# Nanobody variants against ribosomal protein bS6c

The target was the small ribosomal subunit protein bS6c from Cyanophora, and the binder was a 118-residue nanobody.

Target sequence: MQVITLQKPSKKITYRTTYILKPSLTEEEITKEIEDYQKLLIDNGAEDIIIENTGKCRLAYLINKQNDGIYFQITYRGANTLVNILQRRMRLSINTLRYQTFKV

Starting nanobody: QVQLVETGGGLVQAGGSLRLSCATSGFLSSALYAGWYRQAPGKERELVASIFLTGNTFYADSVKGRFTISRDNAKNTISLEMNSLKPDDTAVYYCNIILKSSGGGTNWGQGTQVTVSS

Predicted starting complex, target first:
Amino acid sequence: MQVITLQKPSKKITYRTTYILKPSLTEEEITKEIEDYQKLLIDNGAEDIIIENTGKCRLAYLINKQNDGIYFQITYRGANTLVNILQRRMRLSINTLRYQTFKV
Amino acid sequence: QVQLVETGGGLVQAGGSLRLSCATSGFLSSALYAGWYRQAPGKERELVASIFLTGNTFYADSVKGRFTISRDNAKNTISLEMNSLKPDDTAVYYCNIILKSSGGGTNWGQGTQVTVSS
Repeated sequence: MQVITLQKPSKKITYRTTYILKPSLTEEEITKEIEDYQKLLIDNGAEDIIIENTGKCRLAYLINKQNDGIYFQITYRGANTLVNILQRRMRLSINTLRYQTFKV
Repeated sequence: QVQLVETGGGLVQAGGSLRLSCATSGFLSSALYAGWYRQAPGKERELVASIFLTGNTFYADSVKGRFTISRDNAKNTISLEMNSLKPDDTAVYYCNIILKSSGGGTNWGQGTQVTVSS
């Protein structure tokens, strides 16, 4: 006889993190930052990852500030702990000037 | 601005193969990232495969071993070779690139329909 275990449904939400990298970075350095952020999310169970450039004006509007730099956004779906994991990595990065996350 | 045109979709039987192409309007050699995404009816767009400037690649678990992303910088073309196709691969497929010097963000193309019949 097999025991049936009730599982609590996982709550998965779509988040969008916008971030700015230092304008002095080389293409190789920028690529490494993008790759590392994608890998971090995947390794922590993120789904539906989309990586995009975002326009300076659009990001500045969303953050209520304008910085020189290279502007990106990453959209991902998962548990709310993903946000903390990603933002902690971005906070510790010497190449990431600013970031902000919204629920989509 | 970079324009993206996806081609190569069609109707194929399960187990078959297709090769998708994404024509960029230039600048592929400076692309930091290139990705193929897909969207099935009623679902969110999902990442299928990506290739970085470093040459490193990523594949979604559902397509590993069956799909191969590549780029041809001379032709400004990103390709997705799809083998051992399954009905679950049915979707509209989109490509995307990321540049260091983007002024206006990402432009999505119309995509190319892939339909896999059982």

The site comprised a helical face running from Glu27 to Ile42, strand residues Ile50 to Asn53, Ile70 and Phe72, and nearby loops. Numbering is sequential along each chain and follows no antibody scheme. All structures and binding outcomes were computed, not measured. Each variant was compared with the template, the best design up to that point.

## 1. Leu32→His

The Leu32→His variant, in CDR1, was classified as reducing predicted affinity. Leucine had packed against target Glu27, Ile30, Ile34 and Phe72. Histidine hydrogen-bonded to Glu27 and Thr31 but lost Phe72, while binder Lys100 lost target Leu25 and Ile70. A polar ring probably suited this largely hydrophobic patch less well.

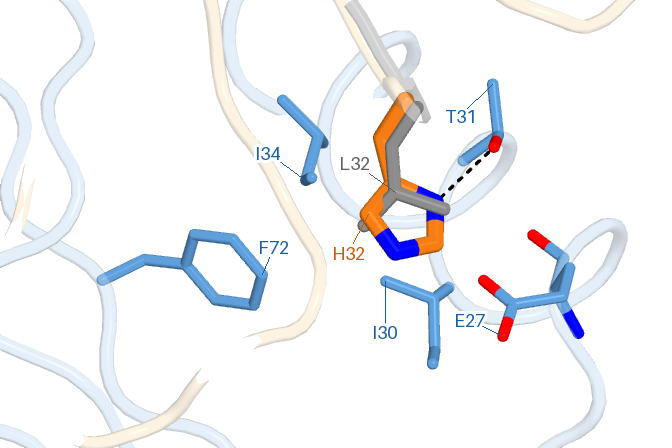
Leu32→His beside target Ile30, Ile34 and Phe72, with the old side chain gray, the new one orange and target residues blue. These views use one predicted model apiece and draw its polar contacts as dashes; the text goes by what most predictions agree on, which may be fewer bonds.

## 2. Thr54→Ser, Leu99→Pro, Lys100→Tyr

With Thr54→Ser in CDR2 and Leu99→Pro and Lys100→Tyr in CDR3, predicted affinity fell. Ser54 gained a hydrogen bond to target Glu35, but proline, which has no backbone NH, lost the bond to target Asn53. Tyrosine kept lysine's contacts with target Glu27 and Ile30 without holding Ile70 or the Leu25 backbone. Either CDR3 change could have been responsible.

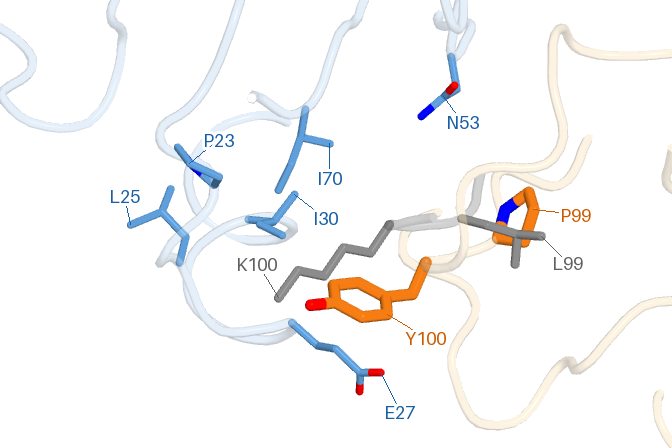
Lys100→Tyr and Leu99→Pro with target Leu25, Glu27, Ile30, Asn53 and Ile70.

## 3. Leu32→Met, Phe52→Ile, Thr54→Phe

Leu32→Met in CDR1, together with Phe52→Ile and Thr54→Phe in CDR2, was a large predicted setback. The variant could not be placed reliably on the target. Binder Leu32 and Phe52 had covered helical Ile30, Thr31, Ile34 and Glu35, so reshaping both while enlarging position 54 may have spoiled the fit.

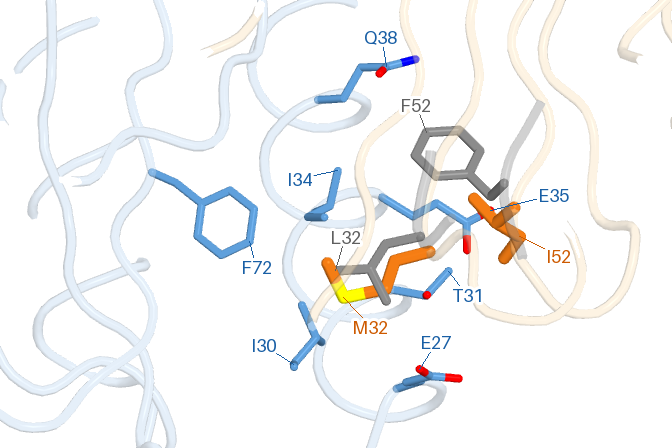
Leu32→Met and Phe52→Ile with target Ile30, Thr31, Ile34, Glu35 and Phe72.

## 4. Leu53→Thr, Phe58→Tyr, Lys100→Val

Once Leu53→Thr and Phe58→Tyr (CDR2) and Lys100→Val (CDR3) were introduced, the modelled interaction weakened sharply. Tyr58 still rested on target Ile42, but Thr53 left Glu27 and only grazed Thr31, and Val100 retained only Ile30. Binder Leu32 also lost target Ile34 and Phe72. The two shorter side chains probably lacked the necessary reach.

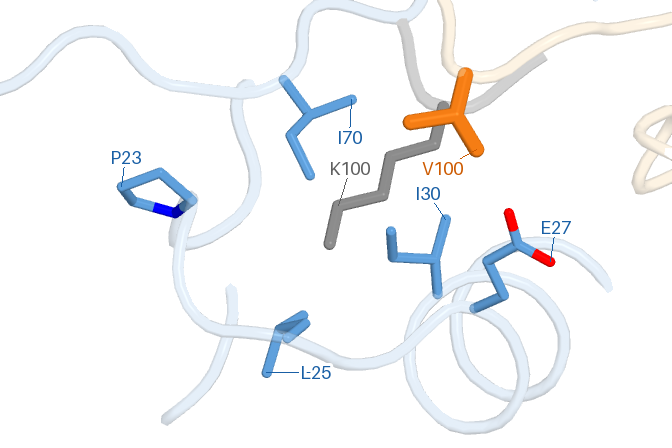
Lys100→Val with target Leu25, Glu27, Ile30 and Ile70.

## 5. Gly105→Ser

Gly105→Ser, in CDR3, was predicted to be affinity-neutral. Both residues merely brushed the target around Asn53 and Gly55, which suggested a peripheral position. The starting design remained the template.

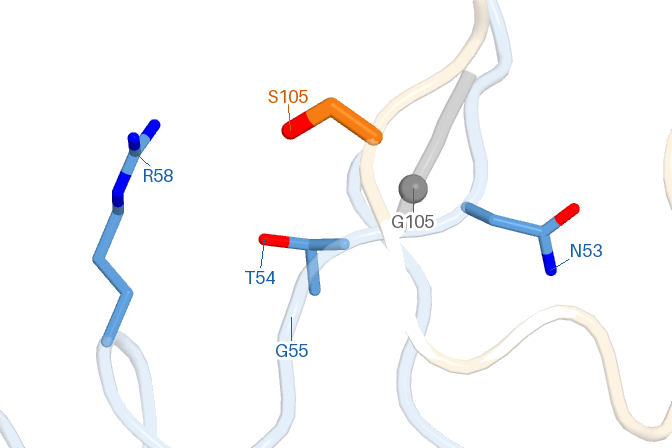
Gly105→Ser near target Asn53, Thr54, Gly55 and Arg58.

## 6. Leu53→Arg, Thr57→Ile, Ser102→Gly

Relative to the template, the predicted outcome for Leu53→Arg and Thr57→Ile (CDR2) with Ser102→Gly (CDR3) was a gain. Arginine preserved leucine's packing on target Glu27 and Thr31 and added a salt bridge to Glu27, a plausible benefit on an acidic helix. Position 57 stayed clear of the target. Gly102 loosened its contact with target Asn53, while the binder's Gly104 backbone bonded to that residue. This variant became the template.

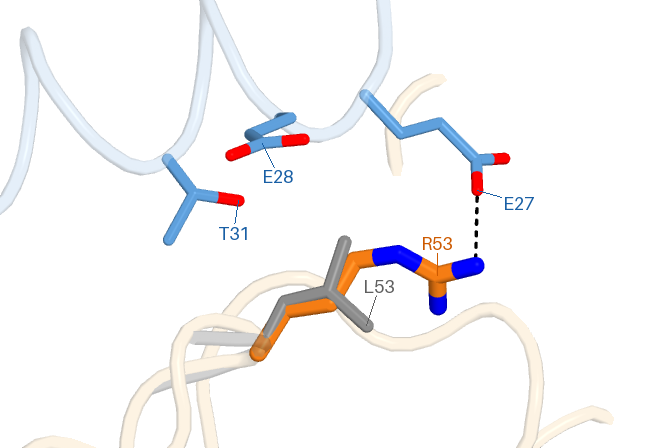
Leu53→Arg with target Glu27, Glu28 and Thr31.

## 7. Gly102→Ser

The CDR3 reversion Gly102→Ser was classified as neutral for predicted affinity. Serine lay lightly against target Gly69, and the bond from binder Gly104 to target Asn53 disappeared. Neither glycine at 102 nor that bond therefore seemed necessary for the preceding gain. The template kept Gly102.

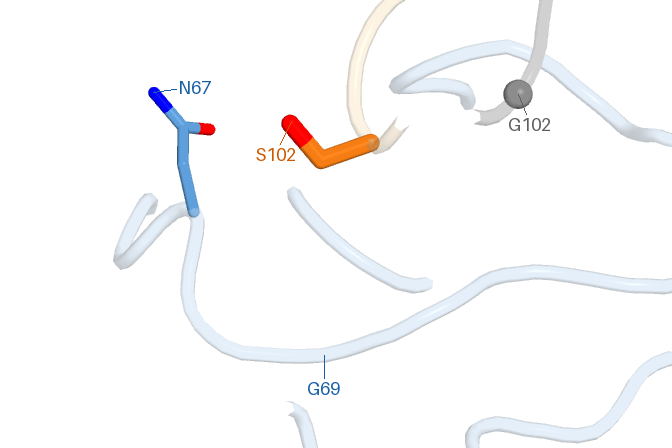
Gly102→Ser near target Asn67 and Gly69, with the old binder laid onto the new pose.

## 8. Thr54→Ser, Leu99→Phe

With Thr54→Ser in CDR2 and Leu99→Phe in CDR3, predicted affinity rose. Serine kept the hydrogen bond that threonine made to target Glu35 in this template, but gave up packing on Thr31. Phe99, unlike the earlier proline, preserved the backbone bond to target Asn53. The contacts did not explain the gain, and both changes were carried forward.

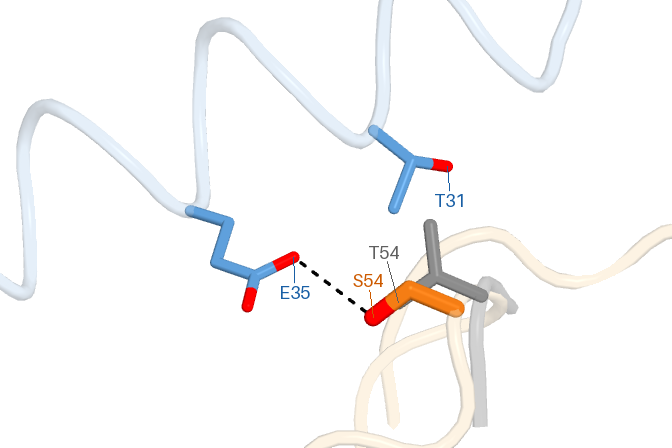
Thr54→Ser with target Thr31 and Glu35.

## 9. Lys100→Ser

Lys100→Ser, in CDR3, was a predicted setback. Serine hydrogen-bonded to target Glu27 but lost Ile30, Ile70 and the Leu25 backbone. Lysine's long aliphatic stem and terminal amine apparently served this mixed surface better.

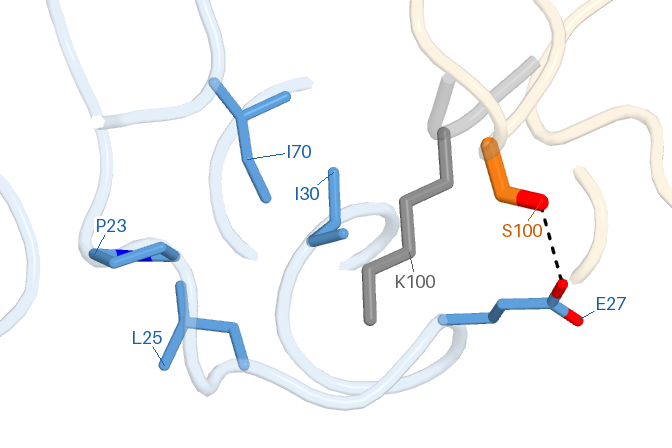
Lys100→Ser with target Leu25, Glu27, Ile30 and Ile70.

## 10. Tyr33→Lys, Ile98→Val, Lys100→Ser

When Tyr33→Lys (CDR1) was introduced with Ile98→Val and Lys100→Ser (CDR3), the modelled interaction persisted at about the same strength. Lys33 kept tyrosine's packing on target Ile51 and bonded to Gln38, while Val98 held Ile51 but lost Glu52. Ser100 again bonded to Glu27 and now added a backbone bond to target Asn53. These new bonds may have offset the loss of Lys100. The template was unchanged.

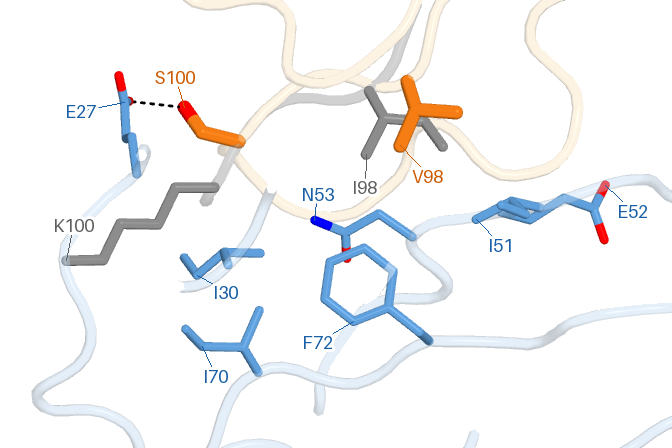
Lys100→Ser and Ile98→Val with target Glu27, Ile51, Glu52 and Asn53.

## 11. Ile98→Val

On its own, Ile98→Val in CDR3 was affinity-neutral in the prediction. Valine packed on target Ile51 and Glu52, as isoleucine had, and also met Asn53 and Phe72. Either branched aliphatic residue seemed to fit the strand, and Ile98 was retained.

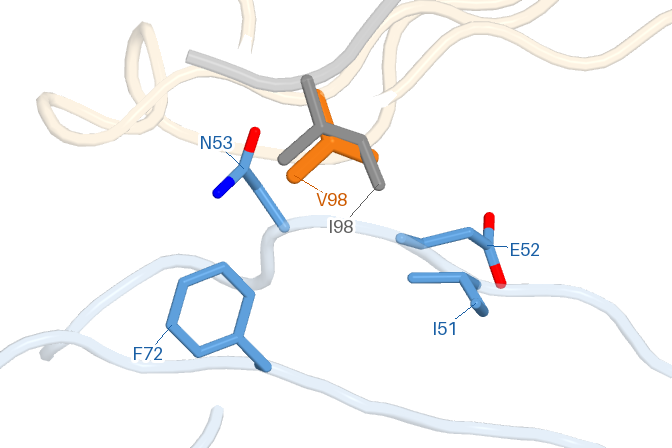
Ile98→Val with target Ile51, Glu52, Asn53 and Phe72.

## 12. Tyr33→Lys, Ile98→Val

Against the template, Tyr33→Lys (CDR1) with Ile98→Val (CDR3) gave a large predicted loss. No dependable binding arrangement emerged. Because Val98 alone was tolerated, the result implicated Lys33, which replaced an aromatic ring on target Ile51 with a charged chain. Yet the same pair was tolerated alongside Ser100, so the effect depended on context, possibly on having lysines at both 33 and 100.

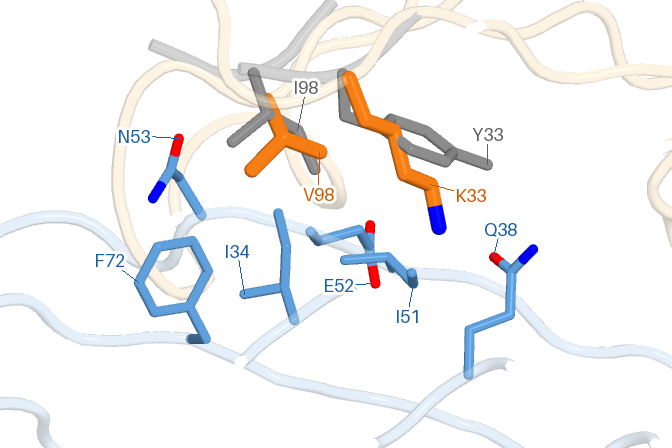
Ile98→Val and Tyr33→Lys near target Gln38, Ile51 and Phe72, with the variant laid onto the earlier design's pose.

## 13. Ser54→Glu

The CDR2 variant Ser54→Glu was classified as reducing predicted affinity. Glutamate forfeited the hydrogen bond to target Glu35 and sat against the like-charged Glu28. Binder Arg53 also lost a salt bridge that it made to Glu28 in this template. Charge repulsion was the likely cause.

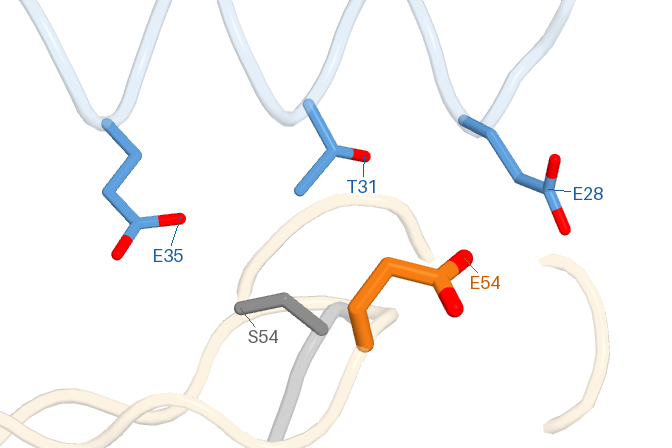
Ser54→Glu with target Glu28, Thr31 and Glu35.

## 14. Arg53→Asn

With Arg53→Asn in CDR2, predicted affinity fell steeply. The short, neutral asparagine still touched target Thr31 but lost the packing on Glu27 and the salt bridges to Glu27 and Glu28. This single change supported the view that length and positive charge mattered here.

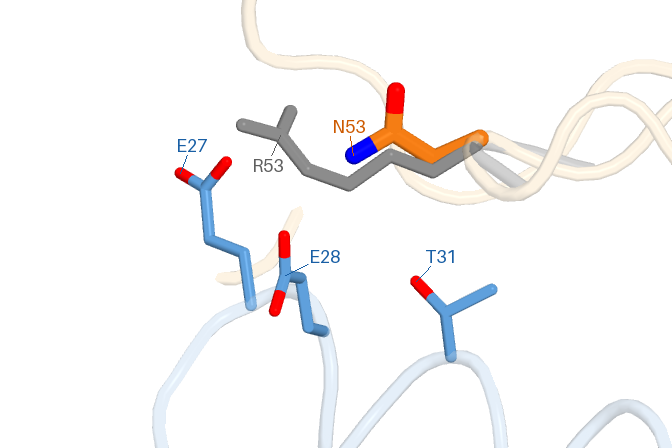
Arg53→Asn with target Glu27, Glu28 and Thr31.

## 15. Ser50→Asn

Ser50→Asn, in CDR2, was a predicted improvement. Both side chains hydrogen-bonded to target Gln38, and the only new contact, binder Glu46 near target Asp48, paired like charges. The longer amide may have met Gln38 with better geometry, but the contacts did not establish a cause. Asn50 joined the template.

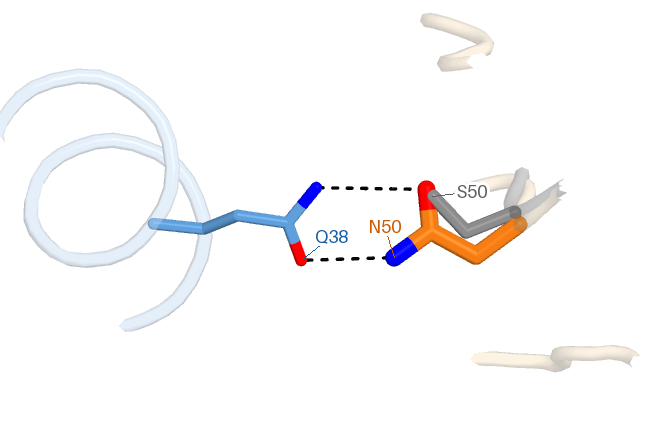
Ser50→Asn with target Gln38.

## 16. Ser54→Pro, Ile98→Phe, Phe99→Asp

Once Ser54→Pro (CDR2) was introduced with Ile98→Phe and Phe99→Asp (CDR3), the modelled interaction weakened greatly. Pro54 lost the bond to target Glu35, and Asp99 lost the backbone bond to target Asn53. The bulkier Phe98 reached Phe72 but left Ile51 and Glu52, while binder Arg53 lost target Glu28 and Thr31. Both helix and strand contacts suffered, and no one change could be singled out.

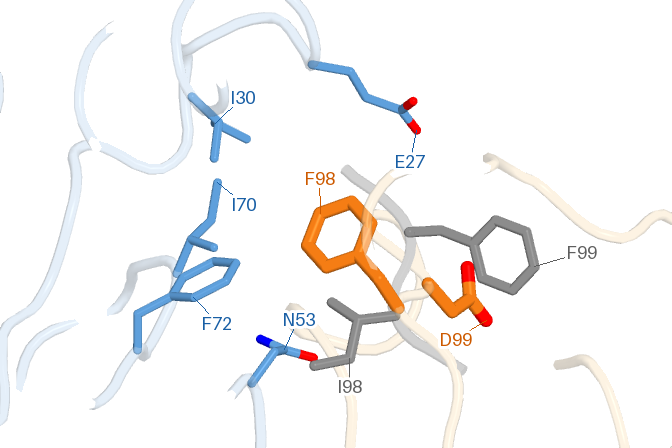
Ile98→Phe and Phe99→Asp with target Asn53, Ile70 and Phe72, with the old binder laid onto the new pose.

## Final design

Variant 15 was the best overall, carrying Ser50→Asn, Leu53→Arg, Thr54→Ser, Thr57→Ile, Leu99→Phe and Ser102→Gly. It was predicted to bind far better than the starting nanobody, with a confidently modelled interface.

Final sequence: QVQLVETGGGLVQAGGSLRLSCATSGFLSSALYAGWYRQAPGKERELVANIFRSGNIFYADSVKGRFTISRDNAKNTISLEMNSLKPDDTAVYYCNIIFKSGGGGTNWGQGTQVTVSS

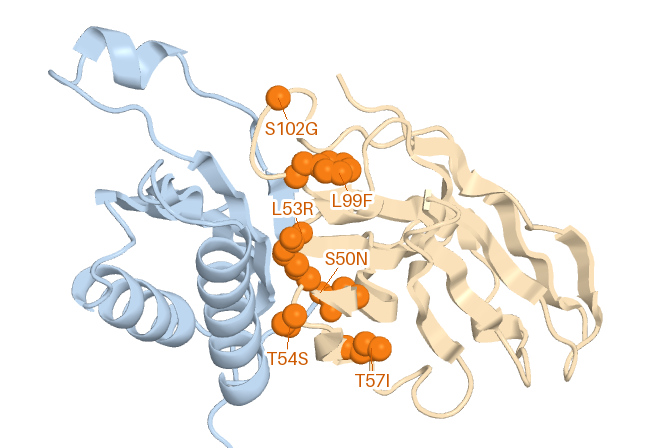
The final complex, with the target pale blue, the binder pale orange and side chains that differ from the start as orange spheres.

## What the predictions favored

Along the target helix, the predictions favored a long, positive side chain at binder position 53, facing Glu27 and Glu28, and neutral hydrogen-bonding residues at 50 and 54, facing Gln38 and Glu35. Binder Leu32 supplied hydrophobic packing on Ile30 and Phe72, and Lys100 spanned Leu25, Ile30 and Ile70. Binder Phe52, Asn56 and Phe58 also covered the helix, although none was tested alone.

Along the target strand, the predictions favored Tyr33 and either isoleucine or valine at binder position 98 against Ile51, with a residue at 99 that kept its backbone bond to Asn53. Framework Tyr37 and Trp108 and CDR3 Asn96 added hydrogen bonds but were never varied.

The predictions argued against histidine at binder position 32, a short neutral residue at 53, an acid at 54 and, in most contexts, lysine at 33 or replacement of Lys100. Proline at 54 or 99 removed hydrogen bonds and appeared only in poorer combinations, whereas small substitutions at 102 and 105 made little difference.